Designing a minibinder for a DUF86 domain-containing protein

This site on a DUF86 domain-containing protein poses a problem of mixed chemistry. Its mostly helical surface sets valines and aromatic rings beside arginines, a glutamate and several neutral polar groups. A binder has to cover the greasy parts without stranding the polar ones away from water or a bonding partner.

The target sequence: MLPHETKKYFFDIAEACDLIAQFTAGKTFADYQNDPLLRSAVERQFEIAGEALCQAIRRDANVAELISNSSRIISFRNRLIHGYSTISDNVVWGVVETNLPQLTREVKALLEK

The starting minibinder, 78 residues long: SWEDVQKKRRKVVFALMELDPDVDYDLAAELMDIMDDRSLTNGQVRRKLLEKVKGLAGESQRKFAAGVDEFLRVRAAA

Structure prediction before any mutation:
């Protein structure tokens, strides 16, 4: 059972994940590469999700154990915001294909408890 | 198709990331760049990829090598 304040952050994560899924529905990698608006929207939602996860963990360290790959999610968010260089489109799309479905499922399951 | 080649490339690299926590997003991007470099022969691609992962655990290297060989077969067929 999540505390009320922690539940708020998980709701934010779930909303960001749902928007990414909506934005990318029916799209190919080529569509993603050729659409800077889509890329910006997806990156922004990943930043929001990663920040919300950071805040949830700061309030309750046990959250890190409830979300698979939490350290990688935070690392990805840090990569997006620090601006060392343009992040690889292949990396972002790989996260969409591979990691996003699992994060969405886990967060929604935690919200149901 | 070319989309299939690109998807196989991402699948192989993200499988390595899942297996080995020492593979960060910068290394993943480097590996995918090598796989996409059309100026390299398949032999050159294989050699460069395996060199990049030499610091990883032996099982990670072995599983990655198998995935690379699958990728190269898909690349050759496209």
């Amino acid at each position: 059972m999540l505390p009320h304040e922690t539940k708020k952050y998980f709701f934010d994560i779930a909303e960001a994940c749902d928007l990414i899924a909506q934005f990318t529905a029916g799209k190919t990698f080529a569509d993603y590469q050729n659409d800077p608006l889509l890329r910006s929207a997806v990156e922004r939602q990943f930043e929001i999700a990663g920040e919300a996860l950071c805040q949830a963990i700061r309030r309750d360290a046990n959250v890190a154990e409830l979300i698979s790959n939490s350290s990688r999610i935070i690392s990805f968010r840090n990569r997006l915001i620090h601006g060392y260089s343009t992040i690889s489109d292949n990396v972002v799309w790989g996260v969409v294909e591979t990691n996003l479905p699992q994060l969405t499922r886990e967060v929604k399951a935690l919200l149901e408890k | 198709s070319w989309e299939d080649v690109q998807k196989k490339r991402r699948k192989v690299v993200f499988a390595l990331m899942e297996l080995d926590p020492d593979v960060d997003y910068d290394l993943a991007a480097e590996l995918m760049d090598i796989m996409d470099d059309r100026s390299l022969t398949n032999g050159q691609v294989r050699r460069k990829l395996l060199e990049k992962v030499k610091g990883l655990a032996g099982e990670s290297q072995r599983k990655f090598a198998a995935g690379v060989d699958e990728f190269l077969r898909v690349r050759a067929a496209a």

Nothing here is measured: the structures and the effects on binding are all computed predictions. Each mutant is made from, and compared with, the best design so far, called the template. Changes are always in the binder.

I'm worried that M17A, D20N and P21V might wreck binding. Should I be?

Prediction: Yes, binding is expected to worsen greatly. In the template, binder M17 lies against target R72, M17 and D20 hydrogen-bond to it through their backbones, and P21 grazes it. The mutant has no reliable placement on the target. It may disturb the cradle around this arginine, though no single change can be blamed.

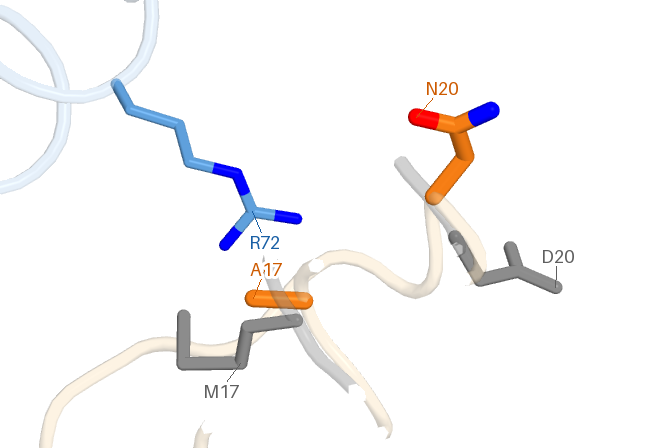
M17A and D20N overlaid on the template's pose near target R72, with old side chains gray, new ones orange and the target blue. These views use one predicted model apiece and draw its polar contacts as dashes; only those that persist from model to model count as bonds in the text.

Would F14V, E18K and D20N help or hurt the interaction with the target?

Prediction: Hurt, badly. Binder F14, on the first helix, covers target V91, G94, V95 and T98, while binder E18 has no steady partner. No convincing complex emerges for the mutant. Valine may be too short to replace the ring, although D20N also alters the loop that holds target R72.

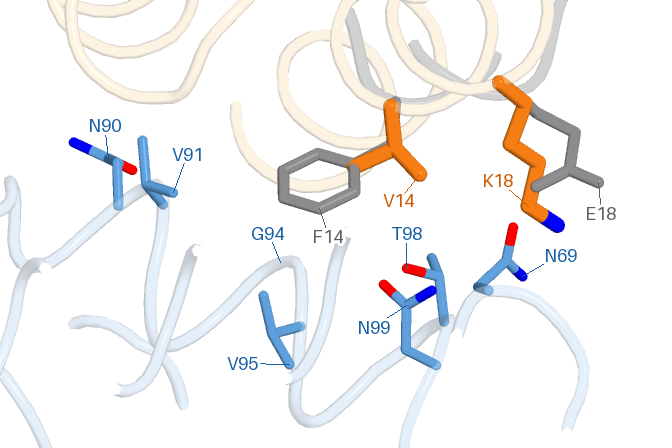
F14V and E18K with target V91, G94, V95 and T98.

Would Q6G, F14A and Y25Q hurt how this binder sticks to the target?

Prediction: Yes, they are predicted to hurt severely. The template rests Q6 on target F29, F14 on the patch around target G94, and second-helix Y25 on target F76, V91 and V95. The mutant cannot be placed with confidence, plausibly because so much packing surface disappears at once.

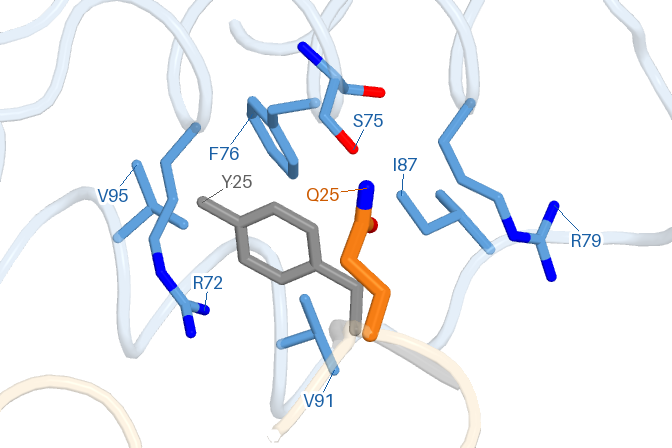
Y25Q overlaid on the template's pose, with target F76, V91 and V95.

Should I worry that E18N, V23D and Y25I might spoil binding?

Prediction: Yes, modelled binding is far worse. Binder V23 normally offers target R72 a backbone hydrogen bond from the loop, close to the Y25 ring. How the mutant would sit is uncertain. Aspartate might unsettle the loop, and branched isoleucine may fit poorly where a flat ring meets target F76.

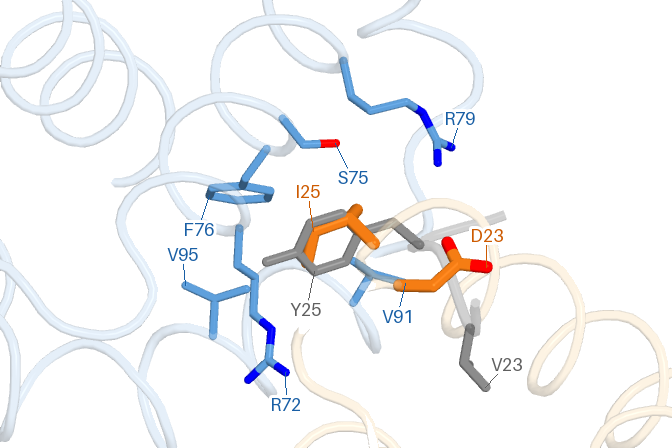
Y25I and V23D with target R72, F76, V91 and V95.

Would F14Q with M32A help or hurt the interaction?

Prediction: Hurt, by a wide margin. Binder F14 and M32 both touch target V91 in the template, and M32, on the second helix, also meets target N90. The mutant finds no dependable pose. Making one side chain polar and trimming the other probably removes too much nonpolar cover.

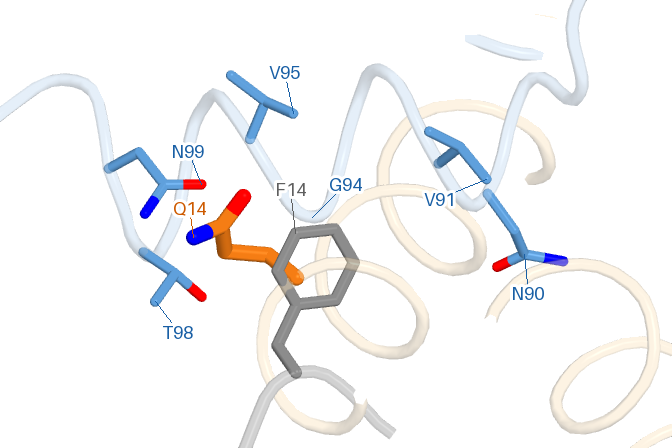
F14Q overlaid on the template's pose, with target V91, G94, V95 and T98.

Would F14Q and Y25E loosen the binder's hold?

Prediction: Yes, a much weaker hold is expected. The two binder rings that share target V91 and V95 become polar side chains, and the bound arrangement is left unresolved. Burying an amide or a carboxylate against valines costs hydration with little in return, which may explain the result.

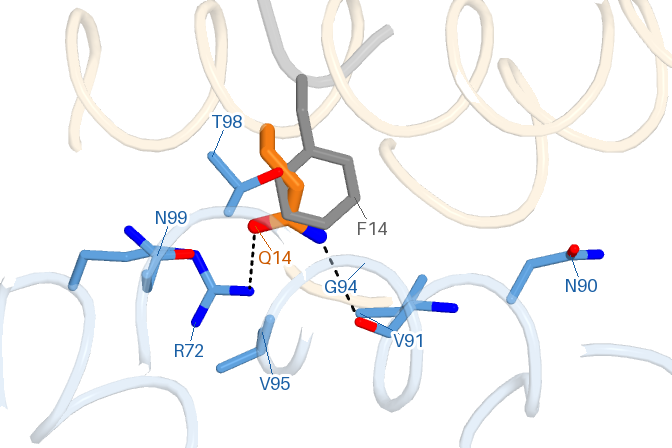
F14Q with target V91, G94, V95 and T98.

I'm concerned that R10V and M32N might ruin binding. Should I be?

Prediction: Yes, predicted binding falls sharply. Binder R10 reaches from the first helix to target F29, N90 and W93 and forms a salt bridge with target E97, whereas valine meets only target G94. Binder N32 keeps methionine's contact with target N90 but loses V91, as does binder F14. Reach, charge and greasy surface may all contribute.

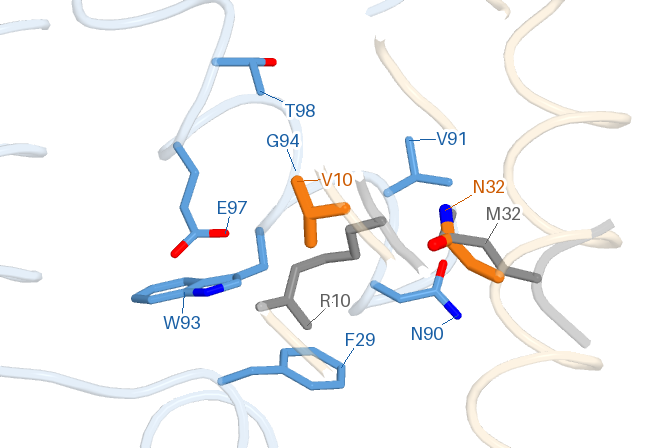
R10V and M32N with target F29, N90, V91, W93 and E97.

Would E3Y and F14K help or hurt at this interface?

Prediction: Hurt, heavily. Binder E3 only brushes target T28, F29 and A30, while F14 sits on a largely nonpolar patch. With no trustworthy pose for the mutant, the cause is an inference, but a charged lysine on that patch is the likelier problem.

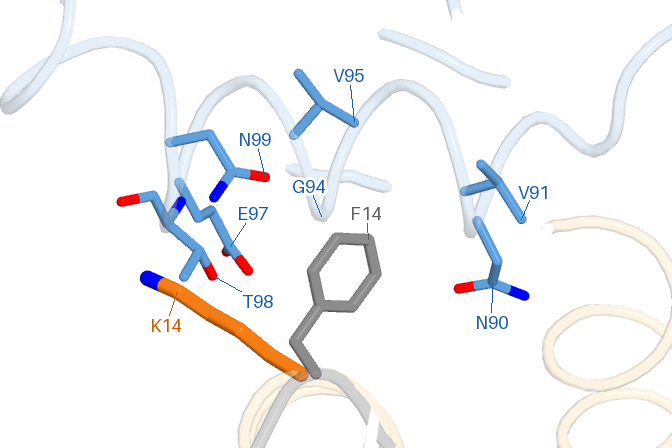
F14K overlaid on the template's pose, with target V91, G94, V95 and T98.

Would E3V, M17V and Y25F hurt how the binder sticks?

Prediction: Yes, a large loss is predicted. Binder position 3 loses its faint contacts, but V17 retains both the packing and the backbone bond to target R72. Binder F25 still meets target F76, V91 and V95 and adds R72. These largely preserved contacts do not explain the drop.

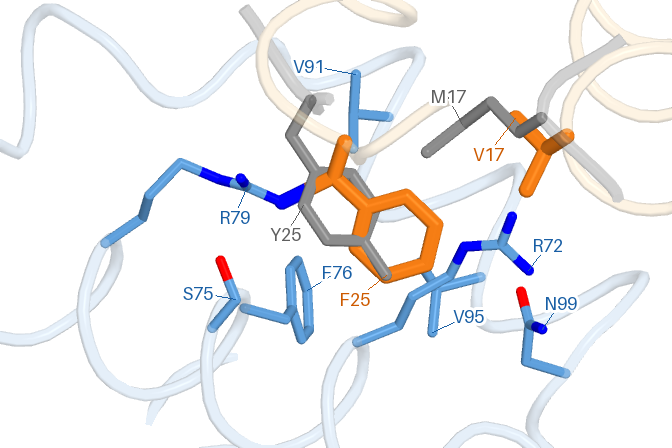
Y25F and M17V with target R72, F76, V91 and V95.

Is there reason to fear that E3D, R9P and E18V might wreck binding?

Prediction: No, computed binding stays about the same, and the template is kept. None of these first-helix positions does more than graze the target before or after. Binder D36 gains a hydrogen bond to target N90 while binder Q6 leaves target F29, perhaps an even trade. Proline often disrupts helices, yet this combination shows no net cost.

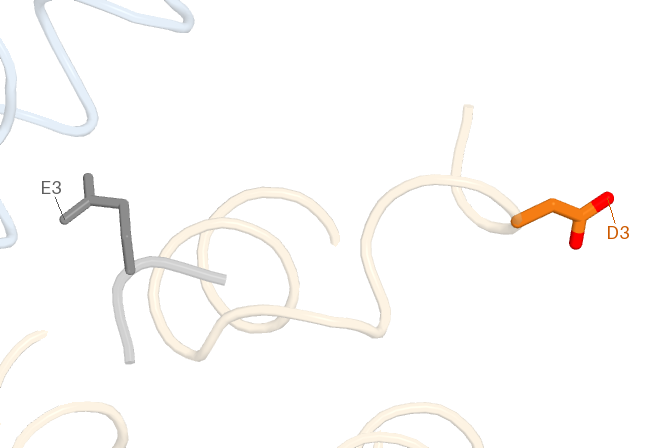
E3D, with the template overlaid on the mutant's pose and no target residue near enough to draw.

Would P21E and R38Q help or hurt the interaction with the target?

Prediction: Help, and this mutant becomes the template. Both changes lie in loops: E21 skims target R72 as proline does, and position 38 has no steady contact either way. Elsewhere, binder E3 gains a hydrogen bond to target T28 and packing against F29. A more negative binder may suit the site's arginines, but the local contacts offer no clear explanation.

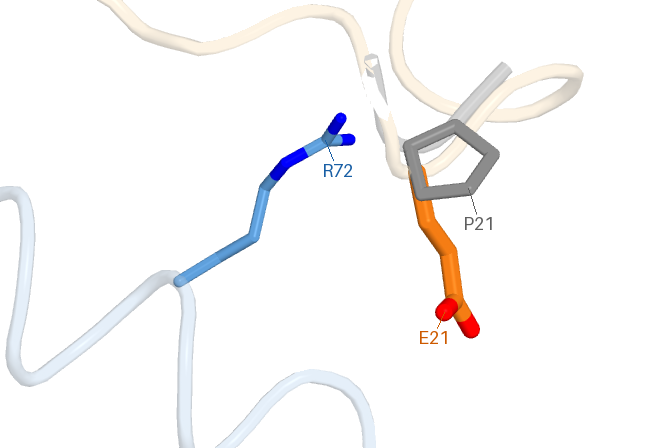
P21E beside target R72.

Would F14M and E18Q weaken the binder's grip?

Prediction: Yes, the grip is predicted to weaken. Methionine keeps target G94, V95 and T98 but misses V91, and binder position 18 remains marginal. New hydrogen bonds from binder R9 and Y25 come with lost contacts at binder W2 and E3. A flexible greasy chain may be only a partial substitute for the ring.

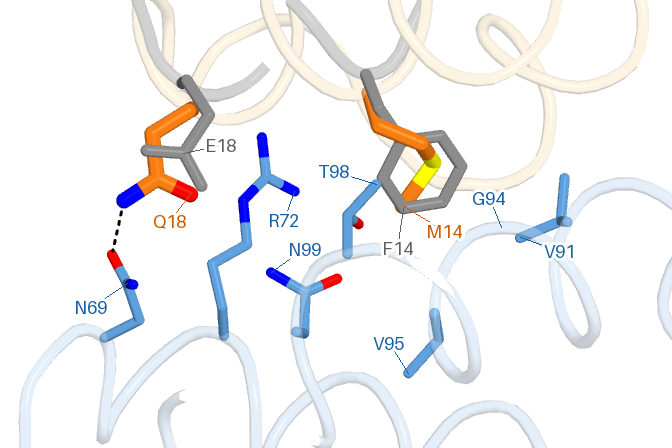
F14M and E18Q with target V91, G94, V95, T98 and N99.

I'm worried that V23A, Y25F and G43D might damage binding. Should I be?

Prediction: Yes, binding is predicted to worsen. Binder A23 keeps the backbone bond to target R72, F25 keeps tyrosine's packing and adds that arginine, and position 43, on the third helix, stays out of contact. However, binder E3 and R10 lose their packing against target F29, and binder F14 loses target V91, suggesting a shift in how the first helix sits.

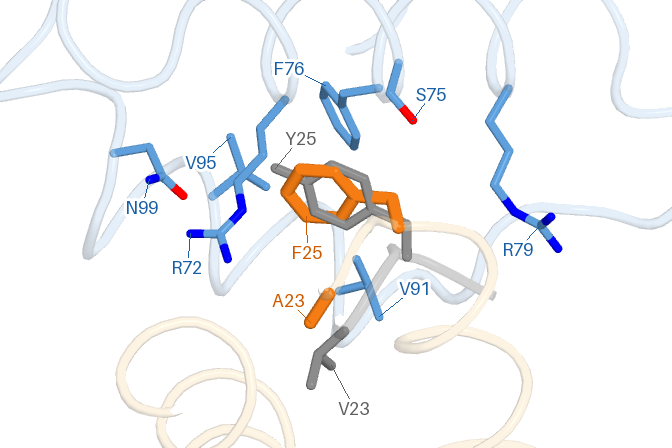
Y25F and V23A with target R72, F76, V91 and V95.

Would M17Y with E18N help or hurt binding?

Prediction: Hurt. Tyrosine preserves methionine's contacts with target R72, and binder N18 turns a glancing contact into a hydrogen bond with target N99. Meanwhile binder Y25 gains a bond to the backbone of target S88 but leaves V95, and binder E3 slips off target F29. The added polar bonds may not repay the lost packing.

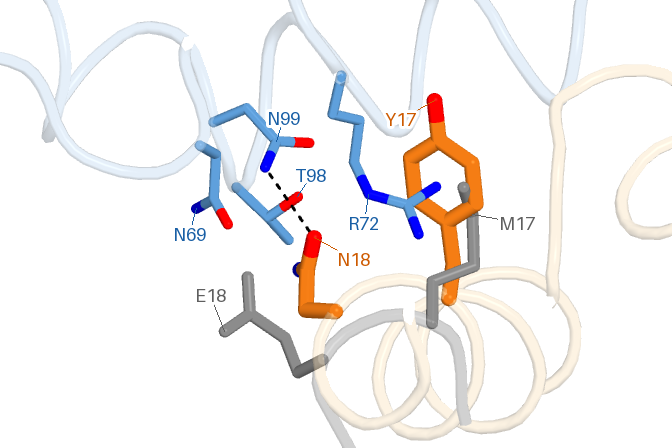
E18N and M17Y with target N69, R72, T98 and N99.

Would E3R, V23I and A29I hurt how this binder holds on?

Prediction: Yes, they are expected to hurt greatly. In the template, E3 lies against target F29 and hydrogen-bonds to target T28 and the A30 backbone. Binder V23 bonds to target R72, and binder A29 just reaches target S88 and V91. The mutant has no credible pose, so charge reversal and crowding by isoleucine both remain possible causes.

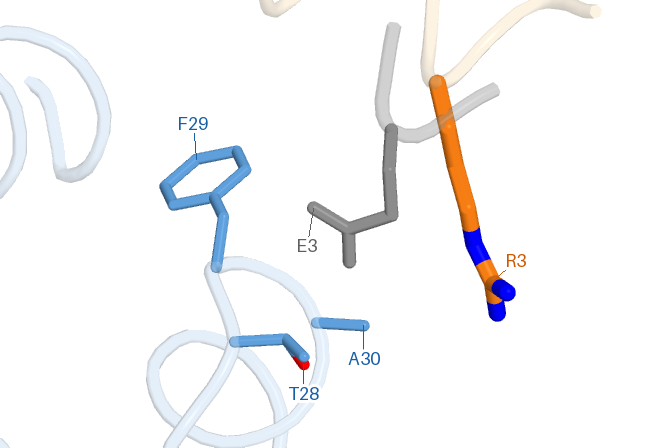
E3R with target T28, F29 and A30.

Should I be uneasy about what R10L, F14Y and D26N do to binding?

Prediction: Yes, modelled binding is much poorer. Leucine touches only target G94, giving up arginine's packing, its hydrogen bond to target N90 and its salt bridge with E97. Binder Y14 bonds to the backbone of target V91 but stops packing against V91 and V95. D26N reduces a salt bridge with target R79 to a hydrogen bond. The damage may well be shared.

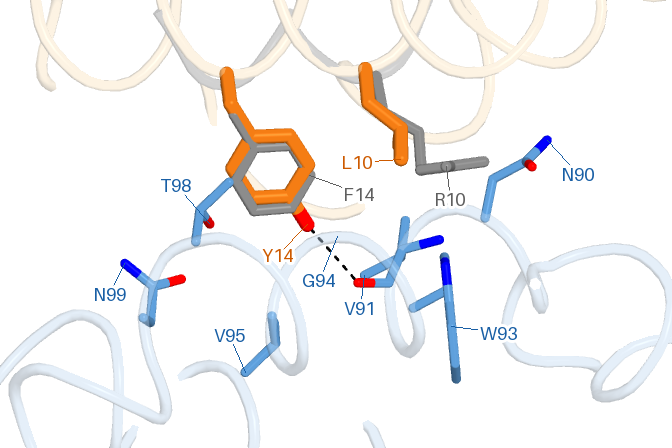
F14Y and R10L with target N90, V91, W93, G94 and V95.

Would R9Q and F14K help or hurt the interaction?

Prediction: Hurt, substantially. Binder R9 makes only passing contact with target N90, whereas F14 covers the patch around target V91 and V95. As before with lysine at position 14, no well-defined complex appears, consistent with a charge being costly to bury there.

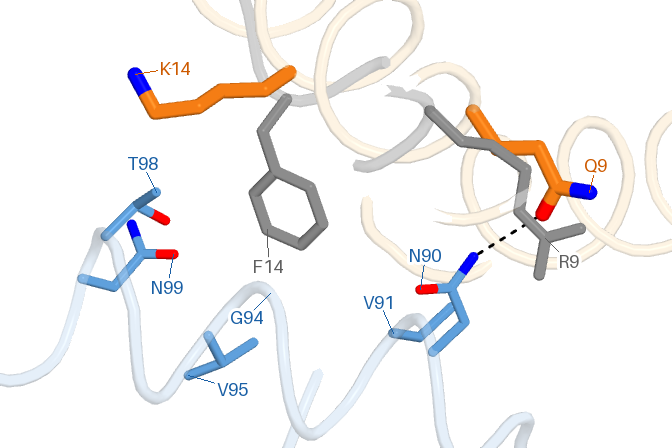
F14K and R9Q with target N90, V91, G94 and V95.

Would E3R and F14W hurt how the binder sticks to the target?

Prediction: Yes, the predicted loss is large. Tryptophan keeps all of phenylalanine's packing partners and adds a hydrogen bond to target N99. Yet binder R3 loses glutamate's contacts, binder W2 leaves target F29 and A30, and binder R10 leaves target W93. Either the larger ring or the reversed charge could be displacing the first helix.

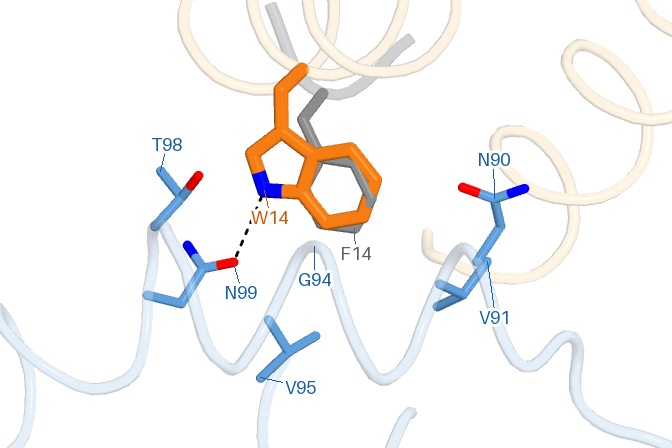
F14W with target V91, G94, V95, T98 and N99.

I'm worried that E3G, R9Y and A29S might wreck binding. Should I be?

Prediction: No, they are expected to enhance it, and this mutant becomes the template. Binder Y9 packs against and hydrogen-bonds to target N90, which arginine only brushes. Binder S29, like alanine, scarcely meets target S88 and V91. Glycine gives up the contacts with target T28, F29 and A30, binder W2 loses its packing there, and binder Q6 loses a bond to target N90. Tyrosine plausibly outweighs these losses, though it is not tested alone.

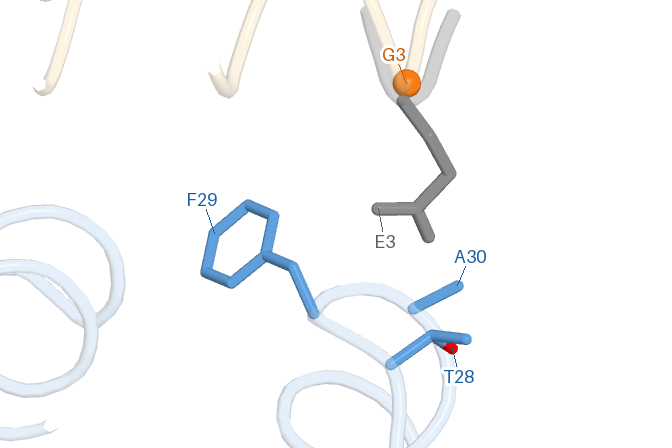
E3G with target T28, F29 and A30.

The best design overall carries E3G, R9Y, P21E, A29S and R38Q. It is predicted to bind far better than the starting design, with a confidently modelled interface.

Its sequence: SWGDVQKKYRKVVFALMELDEDVDYDLASELMDIMDDQSLTNGQVRRKLLEKVKGLAGESQRKFAAGVDEFLRVRAAA

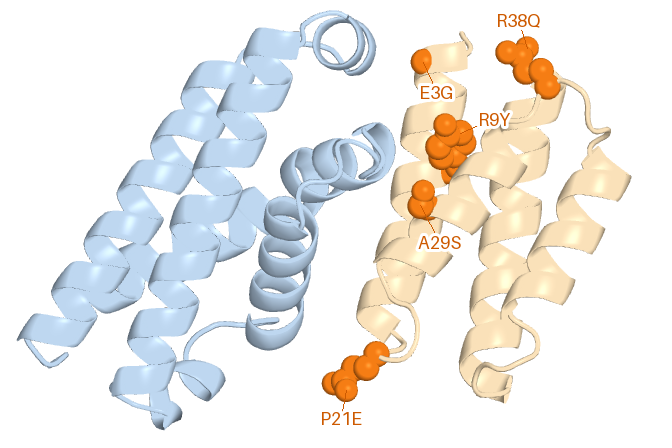
The whole final complex, with the target pale blue, the binder pale orange and side chains that differ from the start as orange spheres.

What does this target want from a binder?

The predictions favor a nonpolar center with matched polar groups around it. At the center, binder F14 covers target V91, G94, V95 and T98, probably helped by the room glycine leaves for a flat ring. Binder Y25 lies against target F76, R79 and V91, and binder M32 against target N90 and V91. Around them, the favored design pairs a long, positive R10 with target E97 and a negative D26 with target R79, and sets Q6 on target F29 and Y9 on target N90. Target R72 is held by the binder's M17 side chain and the backbones of M17, D20 and V23, so loop shape probably matters there.

The predictions argue against replacing F14 with anything smaller, larger, polar or charged, and against replacing R10, M17, Y25 or M32, with the caution that every mutant combines changes. They also give little support to trading central packing for extra hydrogen bonds. The predicted gains come from changes at the rim and in the loops that leave the central side chains in place.